The target is a sulfotransferase family protein from Halovibrio salipaludis, possibly just one domain of it, and the binder is a nanobody. Nothing here rests on measurement: every structure and every effect on binding is predicted.

Target sequence: MQLLVETKKKAFEDLGFPVADQRQAEKLYDSFYFKGEYGPIIEFCKYGQVFQDVPFSCPELFKYLDKYYPGSKFILTIRDDEDQWYKSITRFHAKRYGSHGKTPTAEDLKCARYVRKGFMYNTVKLHGTSDDDPYNEEIMKAHYRKHNSDVYEYFKNRPNDLLVINVSDKNAYQRFINFIGIDSPYTGFPWENRT

Starting nanobody: EVKLVESGGGLVQPGGSLRLSCAASGSIKHLYIMGWYRQTPGKQRDLVADISYGEQTFYGDSVKGRFTISRDNTKNTVYLQMNSLKPEDTAVYYCYGRAIVTGRYWGQGTQVTVSS

Computed backbone of the complex, before any changes:
């Protein structure tokens, strides 16, 4: 059984699930995802149980993983709305990769050193923006809407295979535990009060 | 835009039953969760029950075994069957829906009063 999640490594590790090596997954994302060459990424998934973040959070790949690993469960993490999502990602990238508190330019992304020099330019490719406006609000929100709608529509007739969750929701942890089907000694996610 | 309209509230004696309905209109294919919260004066809204489009249900502890949530996706309507009602169930009941991208939507509320 494969678990495909966007952000929950600590929660799964606390429950004893092996989470795949994220740096190796990022290298595969960088080398193969944008070429449409999913084979190496699919092969990587043979040797783990939980897979998170890029490339597993990216468009289309979940369909191939579902096909090649029958019985896998999928978790789509959402924000309160597309505005919160956009503000969150742009603030984070401005802090990490931008200049003077502004969102990164294409040159900033090409020069940033994460995984390799220029790895962060993949943000432009992923969102379908351009060098002139890498963080174009309408284009990025359209990406968010399309991906989430595609995932939801793909699984709408298989409700036991997809959990849609906002980890800020009051009952999120109980829904998470119910979905993965195990007993938990915890009352919340590791960043929450565990009493 | 999504609009939620509740009906079915009222006055009932302890041990009685009520059925709440909430019809959604607008971009309703985007509501992956529909359900109810309730609120007593001076308190925050508490989750009563919700149900996903695929009919996964979740109940608050105080209503498990007494309340049943259901959903008719062809009518875009969610129902709350409330049995074995107690005075502490007295509250304003709010329909809510959760969209994948645009957040939460609330109905106007309907009063449920349980008293002899």
């Amino acid at each position: 059984m494969q678990l495909l999640v966007e952000t929950k490594k600590k929660a799964f590790e606390d429950l004893g699930f092996p989470v795949a090596d994220q740096r190796q997954a990022e290298k595969l994302y960088d080398s193969f995802y944008f070429k449409g060459e999913y084979g190496p990424i699919i092969e990587f998934c043979k040797y783990g149980q939980v897979f998170q973040d890029v490339p597993f959070s990216c468009p289309e790949l979940f369909k191939y993983l579902d096909k090649y690993y029958p019985g896998s469960k999928f978790i789509l993490t959402i924000r309160d709305d597309e505005d919160q999502w956009y503000k969150s990602i742009t603030r984070f990238h401005a802090k990490r990769y931008g200049s003077h508190g502004k969102t990164p330019t294409a040159e900033d992304l090409k020069c940033a050193r994460y995984v390799r020099k220029g790895f962060m330019y993949n943000t432009v490719k992923l969102h379908g923006t351009s060098d002139d406006d890498p963080y174009n609000e309408e284009i990025m929100k359209a990406h968010y809407r399309k991906h989430n709608s595609d995932v939801y529509e793909y699984f709408k007739n298989r409700p036991n295979d997809l959990l849609v969750i906002n980890v800020s929701d009051k009952n999120a942890y109980q829904r998470f535990i119910n979905f993965i089907g195990i007993d938990s000694p915890y009352t919340g996610f590791p960043w929450e009060n565990r009493t | 835009e999504v609009k939620l309209v509740e009906s079915g509230g009222g006055l009932v004696q302890p041990g009685g039953s009520l059925r709440l309905s909430c019809a959604a209109s607008g971009s309703i294919k985007h509501l992956y969760i529909m359900g109810w919260y309730r609120q007593t004066p001076g308190k925050q809204r508490d989750l009563v029950a919700d149900i996903s489009y695929g009919e996964q249900t979740f109940y608050g502890d105080s209503v498990k075994g007494r309340f049943t949530i259901s959903r008719d996706n062809t009518k875009n309507t969610v129902y709350l069957q409330m049995n074995s009602l107690k005075p502490e169930d007295t509250a304003v009941y709010y329909c809510y829906g959760r969209a994948i991208v645009t957040g939460r939507y609330w109905g106007q509320g309907t009063q449920v009063t349980v008293s002899s």

The target's site is largely helical. It includes the stretch from Tyr144 to Tyr152, another from Asn171 to Phe179, a strand bearing Leu162 and Val164, and loops carrying Ile78, Asp80 and Asp169. The nanobody meets it with its three binding loops, CDR1, CDR2 and CDR3. Numbering runs sequentially along each chain and follows no antibody scheme.

Every substitution is in the binder. Each design is made from, and compared with, the best so far, called the parent. Only improvements are carried forward.

## Design 1: position 100

Is the Ile100 to Ser variant predicted to strengthen or weaken binding? It is predicted to weaken it. In the parent, this CDR3 isoleucine lies against the target's Asn148 and Tyr152. With serine, the binder cannot be placed reliably. A small polar group is probably a poor substitute for hydrocarbon beside the tyrosine ring.

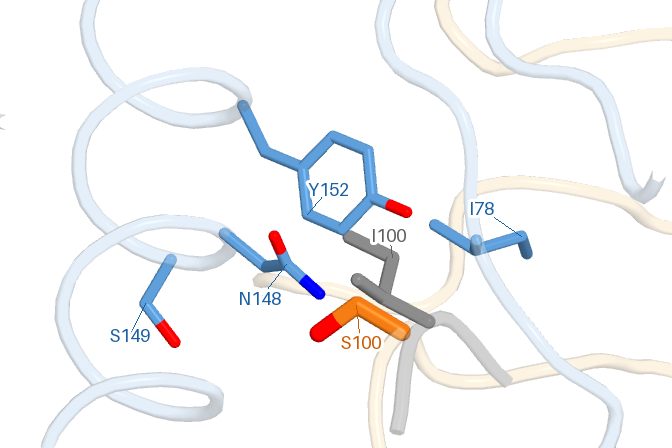
Ile100 to Ser near the target's Ile78, Asn148, Ser149 and Tyr152, with the old side chain gray, the new one orange and target residues blue. Throughout, dashed lines are the polar contacts of just the one model drawn; some don't hold up in repeat predictions, and the text doesn't count them.

## Design 2: position 33

Does Ile33 to Met bring any binding benefit? Yes, a predicted benefit, and this becomes the parent. Both side chains at this CDR1 position only graze the target's Arg175, so direct contact explains little. Elsewhere, binder His30 gains a hydrogen bond to target Glu153, binder Gln56 bonds to the backbone of target Leu162, and binder Ile100 reaches target Val164. Flexible methionine may let the loops settle differently.

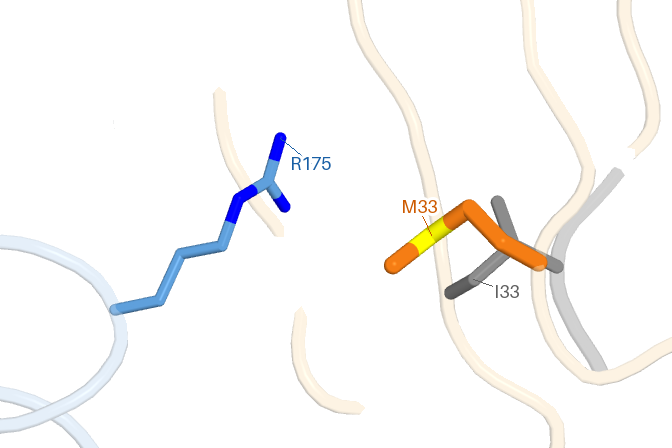
Ile33 to Met beside the target's Arg175.

## Design 3: positions 30 and 53

Do His30 to Asp and Tyr53 to Asn leave affinity intact? Predicted affinity actually increases, and both are kept. His30 in CDR1 touched the target's Ser149, Tyr152 and Glu153, hydrogen-bonding to the last, whereas aspartate just brushes Tyr152. In CDR2, Tyr53 rested on target Tyr152 and Lys156; asparagine gives up the lysine but hydrogen-bonds to the tyrosine.

The backbone of binder Leu31 also bonds to target Tyr152, and binder Met33 settles against target Arg175. Better polar pairing around the tyrosine may explain the gain, though neither substitution can be credited alone.

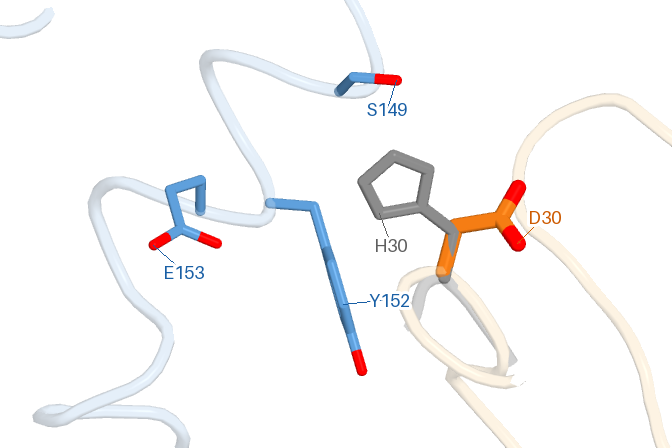
His30 to Asp with the target's Ser149, Tyr152 and Glu153.

## Design 4: position 54

Is Gly54 to Asp expected to enhance or reduce affinity? It is expected to reduce it. The CDR2 glycine skims the target's Pro159 and Asn160. Aspartate presses against Pro159, and binder Asp50 gains a hydrogen bond to target Asn171. However, binder Asn53 and Gln56 lose their bonds to target Tyr152 and Leu162, and binder Phe58 leaves target Arg175. An unpaired charge here may unsettle the loop.

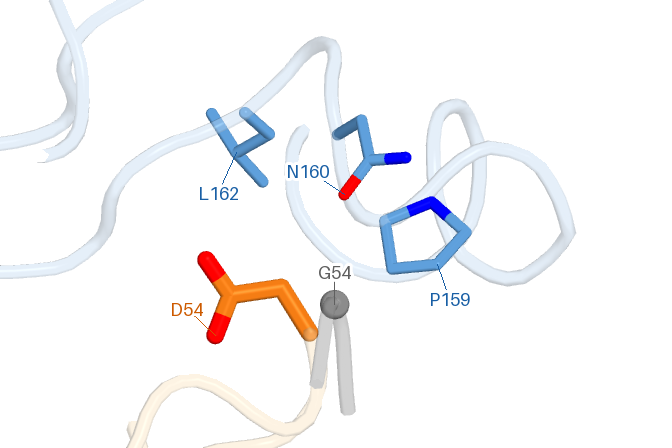
Gly54 to Asp with the target's Pro159, Asn160 and Leu162.

## Design 5: position 98

Is binding lost with Arg98 to Lys? No, it is predicted to be preserved, and the parent stays. This CDR3 arginine forms a salt bridge with the target's Asp80, while lysine ends up near the like charge of target Arg175. Binder Met33 and Asn53 also lose packing. These changes look unfavorable and do not explain the even result.

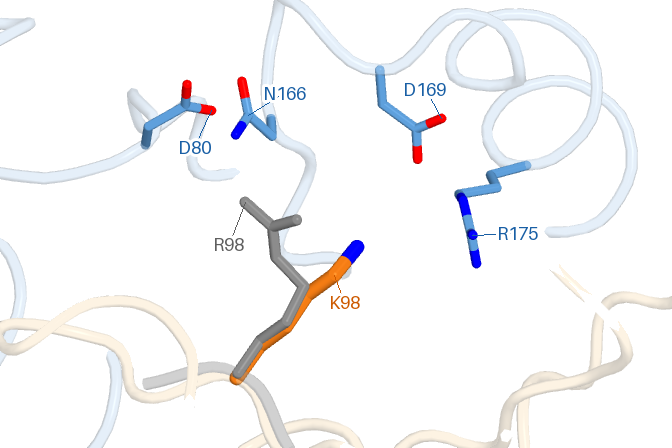
Arg98 to Lys with the target's Asp80, Asn166, Asp169 and Arg175.

## Design 6: positions 31, 100 and 102

Do Leu31 to Ile, Ile100 to Val and Thr102 to Gly strengthen or weaken binding? They are predicted to strengthen it, and all three are carried forward. Position 31 keeps its backbone hydrogen bond to the target's Tyr152. Valine retains isoleucine's packing on target Asn148, Tyr152 and Val164 and adds a backbone bond to Asn148. Thr102 had no lasting contact, while glycine lightly meets target Asp80 and Asp81.

Binder Asp30 now hydrogen-bonds to target Ser149, and binder Gly103 pairs backbone to backbone with target Asp80. Smaller side chains may let CDR3 sit closer, but the contributions cannot be separated.

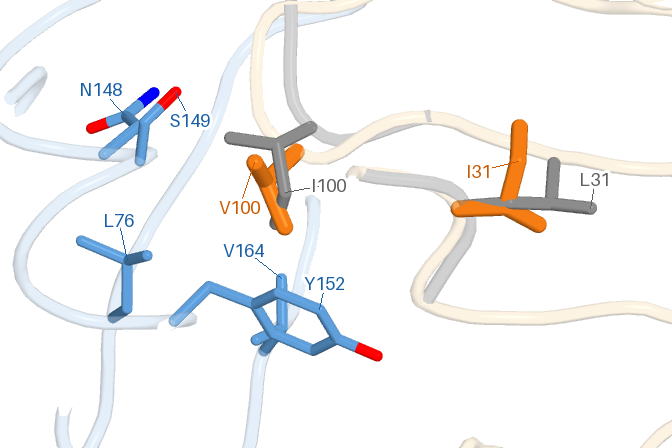
Ile100 to Val and Leu31 to Ile with the target's Leu76, Asn148, Ser149, Tyr152 and Val164.

## Design 7: positions 32, 58 and 98

Is there any benefit from Tyr32 to His, Phe58 to Ala and Arg98 to Met? None; together they are a large predicted liability. Tyr32 in CDR1 covers the target's Ile78, Tyr152 and Val164, and histidine misses Ile78. Phe58 in CDR2 lies along target Asn171, Gln174 and Arg175, whereas alanine scarcely reaches Arg175. Position 98 makes only faint contact before and after.

Binder Arg104 gains a salt bridge to target Asp80, and binder Asp30 loses its bond to target Ser149. Lost aromatic packing is a plausible cause of the decline.

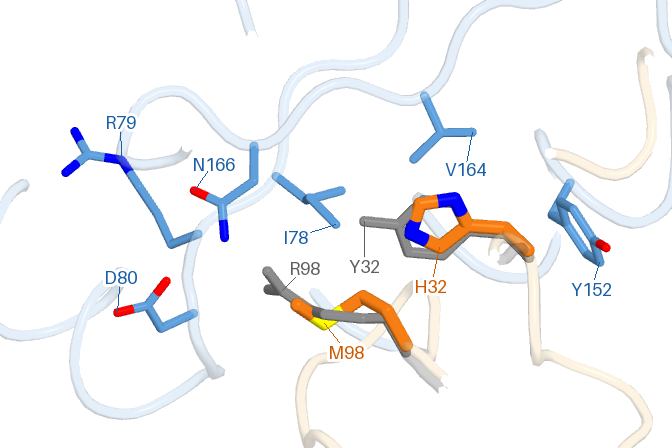
Tyr32 to His and Arg98 to Met with the target's Ile78, Arg79, Asp80, Tyr152, Val164 and Asn166.

## Design 8: positions 54 and 101

Do Gly54 to Asn and Val101 to Thr leave affinity intact? Modelled affinity rises, making this the new parent. Where glycine only skimmed the target's Pro159, asparagine rests on it and hydrogen-bonds to the backbone of target Leu162. Its amide can donate a bond that aspartate cannot, which may explain the contrast with design 4, though the threonine could also contribute.

Thr101 lies against target Arg145, as valine did. Binder Gln56 shifts from target Leu162 to Arg175, binder Asp30 packs against target Ser149, and binder Gly103 loses its backbone bond.

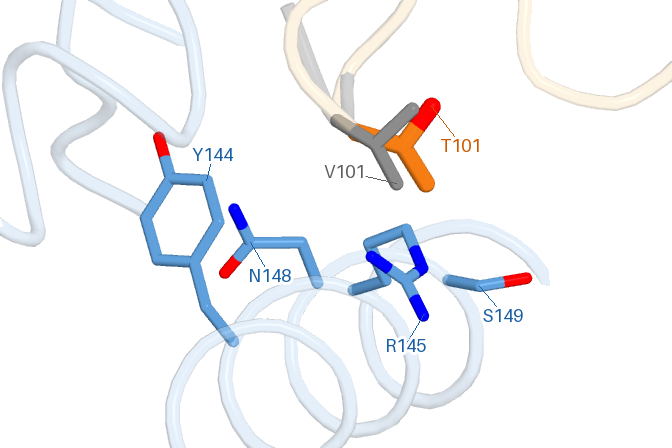
Val101 to Thr with the target's Tyr144, Arg145, Asn148 and Ser149.

## Design 9: positions 29 and 102

Are Lys29 to Leu and Gly102 to Lys expected to enhance or reduce affinity? They are expected to reduce it. Position 29 in CDR1 only grazes the target's Tyr152 either way. Glycine brushed target Asp80 and Asp81, and lysine merely brushes Asp80, forming no salt bridge. Binder Asp30 leaves target Ser149, and binder Asn54 loses its bond to target Leu162, so the harm may be indirect.

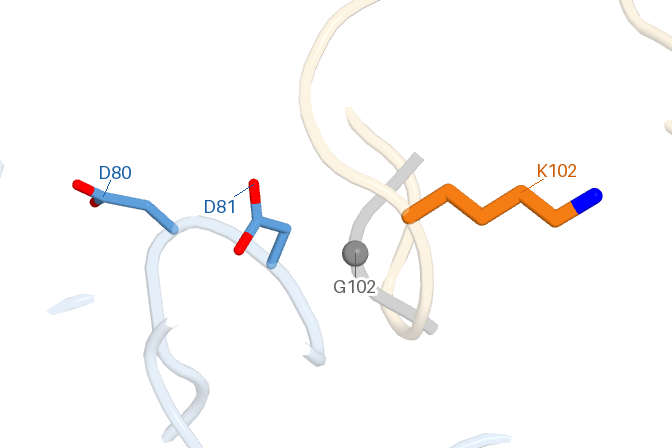
Gly102 to Lys beside the target's Asp80 and Asp81.

## Design 10: positions 32 and 100

Is binding lost with Tyr32 to His and Val100 to Ile? Yes, predicted binding declines. Histidine again fails to reach the target's Ile78, while isoleucine keeps valine's contacts. Binder Asp30 and Ile31 lose their hydrogen bonds to target Ser149 and Tyr152. New contacts from binder Gln56, Arg98 and Thr101 apparently do not make up for the looser CDR1.

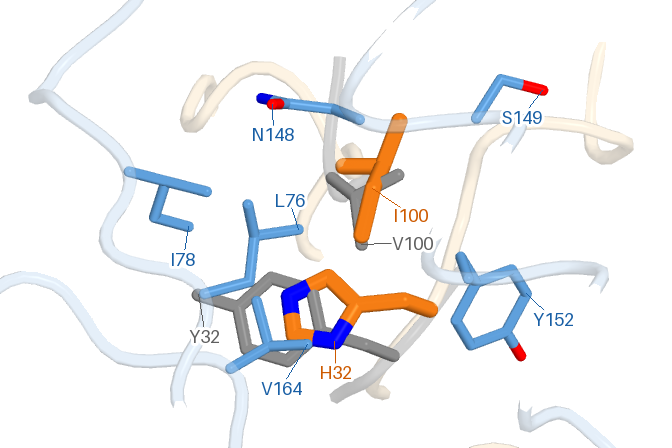
Val100 to Ile and Tyr32 to His with the target's Leu76, Ile78, Asn148, Ser149, Tyr152 and Val164.

## Design 11: position 98

In the current parent, does Arg98 to Lys strengthen or weaken binding? Neither; predicted binding stays about the same, so arginine remains. Here both side chains form a salt bridge with the target's Asp169, suggesting that either positive group serves.

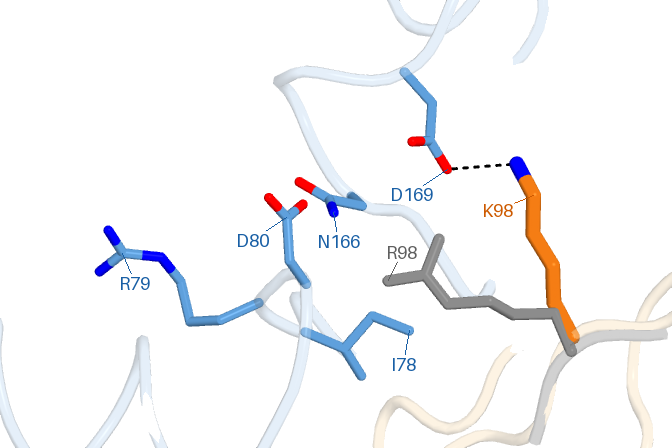
Arg98 to Lys with the target's Ile78, Arg79, Asp80, Asn166 and Asp169.

## Design 12: positions 30, 50 and 100

Does binding benefit from Asp30 to Tyr, Asp50 to Gly and Val100 to Ile? No, the combination is predicted to be a severe liability. Tyr30 lies against the target's Ser149 and Tyr152 but lacks aspartate's hydrogen bond to Ser149. In CDR2, glycine removes Asp50's salt bridge with target Arg175. Isoleucine trades contact with target Val164 for Ser149.

Binder Lys29 gains a salt bridge to target Glu153, and binder Gln56 swaps a bond to target Asn178 for one to Arg175. Losing the aspartates' pairings may be the main cost, but neither is tested alone.

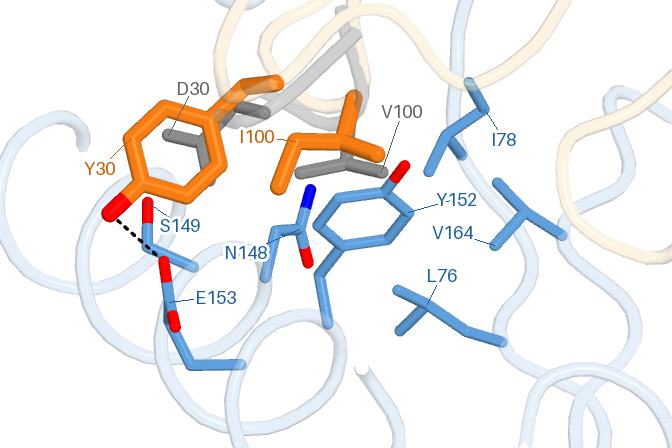
Val100 to Ile and Asp30 to Tyr with the target's Leu76, Ile78, Asn148, Ser149, Tyr152, Glu153 and Val164.

## Design 13: position 32

Does Tyr32 to Phe leave affinity intact? Yes, computed affinity is essentially intact, and the parent stays. Phenylalanine covers the target's Ile78, Tyr152 and Val164 just as tyrosine does, while a few hydrogen bonds shift elsewhere. The ring seems to do the work, with the hydroxyl dispensable.

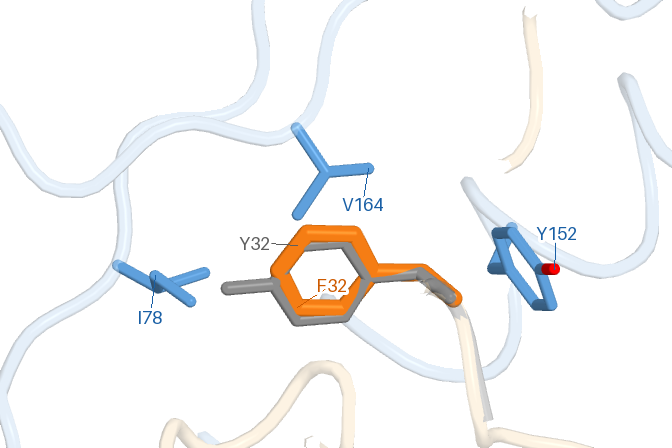
Tyr32 to Phe with the target's Ile78, Tyr152 and Val164.

## Design 14: positions 31, 32 and 98

Are Ile31 to Tyr, Tyr32 to His and Arg98 to Lys expected to enhance or reduce affinity? They are expected to reduce it sharply. All three keep their predecessors' contacts, with histidine even reaching the target's Ile78. Yet binder Asp30 leaves target Ser149, and binder Gln56 loses its bond to target Asn178. Since Lys98 alone is neutral, suspicion falls on the CDR1 substitutions, though the contacts hardly account for so large a drop.

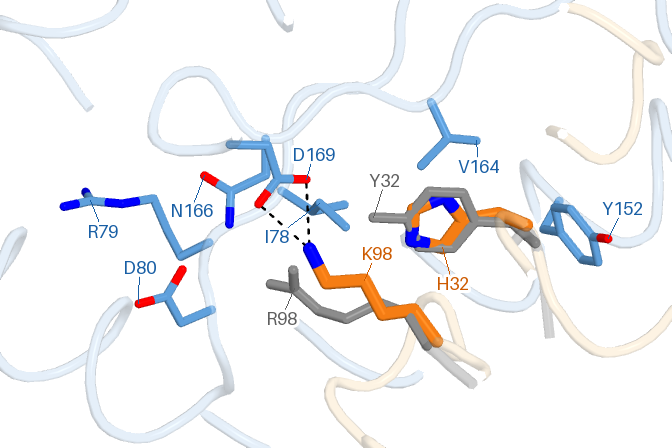
Tyr32 to His and Arg98 to Lys with the target's Ile78, Arg79, Asp80, Tyr152, Val164, Asn166 and Asp169.

## Design 15: positions 32 and 50

Is binding lost with Tyr32 to Val and Asp50 to Ile? Yes, predicted binding falls steeply. The modelled complex is too uncertain to assign new contacts. Valine probably cannot span the target's Ile78, Tyr152 and Val164 as the ring does, and isoleucine cannot replace the salt bridge to target Arg175. Either loss, or both, could be responsible.

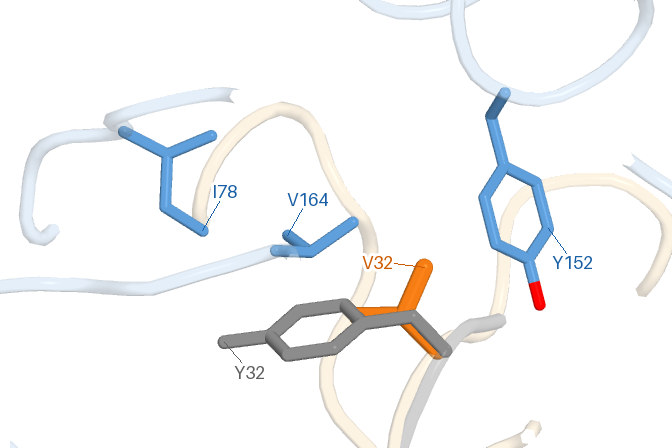
Tyr32 to Val, laid onto the parent's pose, with the target's Ile78, Tyr152 and Val164.

## Design 16: positions 52, 101 and 104

Do Ser52 to Thr, Thr101 to Ser and Arg104 to Lys strengthen or weaken binding? They are predicted to weaken it. Ser52 in CDR2 has no stable contact, and threonine just grazes the target's Arg175. Position 104 in CDR3 stays unengaged. Ser101 exchanges threonine's packing on target Arg145 for glancing contacts, while binder Gln56 loses its hydrogen bonds to target Arg175 and Asn178. The missing methyl at 101 may matter, but so may the shift in CDR2.

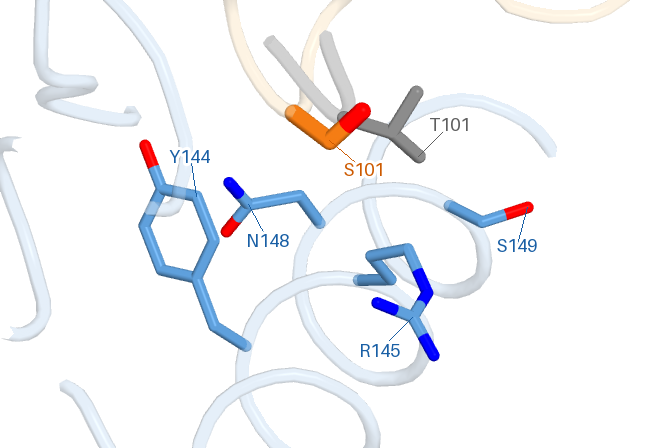
Thr101 to Ser with the target's Tyr144, Arg145, Asn148 and Ser149.

## The resulting binder

Design 8 is the best overall, with a confidently modelled interface and predicted binding far better than at the start. It carries Asp30, Ile31, Met33, Asn53, Asn54, Val100, Thr101 and Gly102.

Final nanobody: EVKLVESGGGLVQPGGSLRLSCAASGSIKDIYMMGWYRQTPGKQRDLVADISNNEQTFYGDSVKGRFTISRDNTKNTVYLQMNSLKPEDTAVYYCYGRAVTGGRYWGQGTQVTVSS

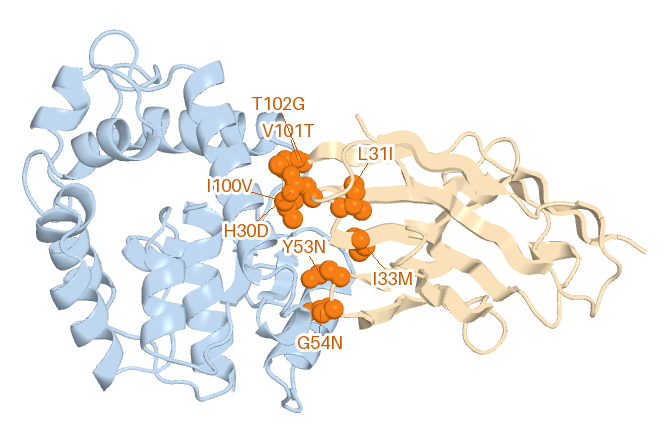
The final complex, with the target pale blue, the binder pale orange and side chains that differ from the start as orange spheres.

## What the target wants

The predictions favor nonpolar cover for the patch around the target's Ile78, Tyr152 and Val164: tyrosine or phenylalanine at binder position 32, and a compact hydrophobic residue such as valine at 100. Around that patch, they favor binder Asp30 bonding to target Ser149, the backbone of binder Ile31 bonding to target Tyr152, and neutral amides at binder positions 53, 54 and 56.

They also favor keeping binder Asp50 opposite target Arg175, arginine or lysine at 98 opposite target Asp169, binder Phe58 against target Asn171, and a branched side chain at 101 against target Arg145. Methionine at 33 is predicted to help, probably indirectly.

The clearest things to avoid are serine at binder position 100 and aspartate at 54, each unfavorable alone. Histidine or valine at 32, removal of Asp50, alanine at 58 and lysine at 102 appear only in designs with weaker predicted binding, but always alongside other substitutions, so those warnings are less certain.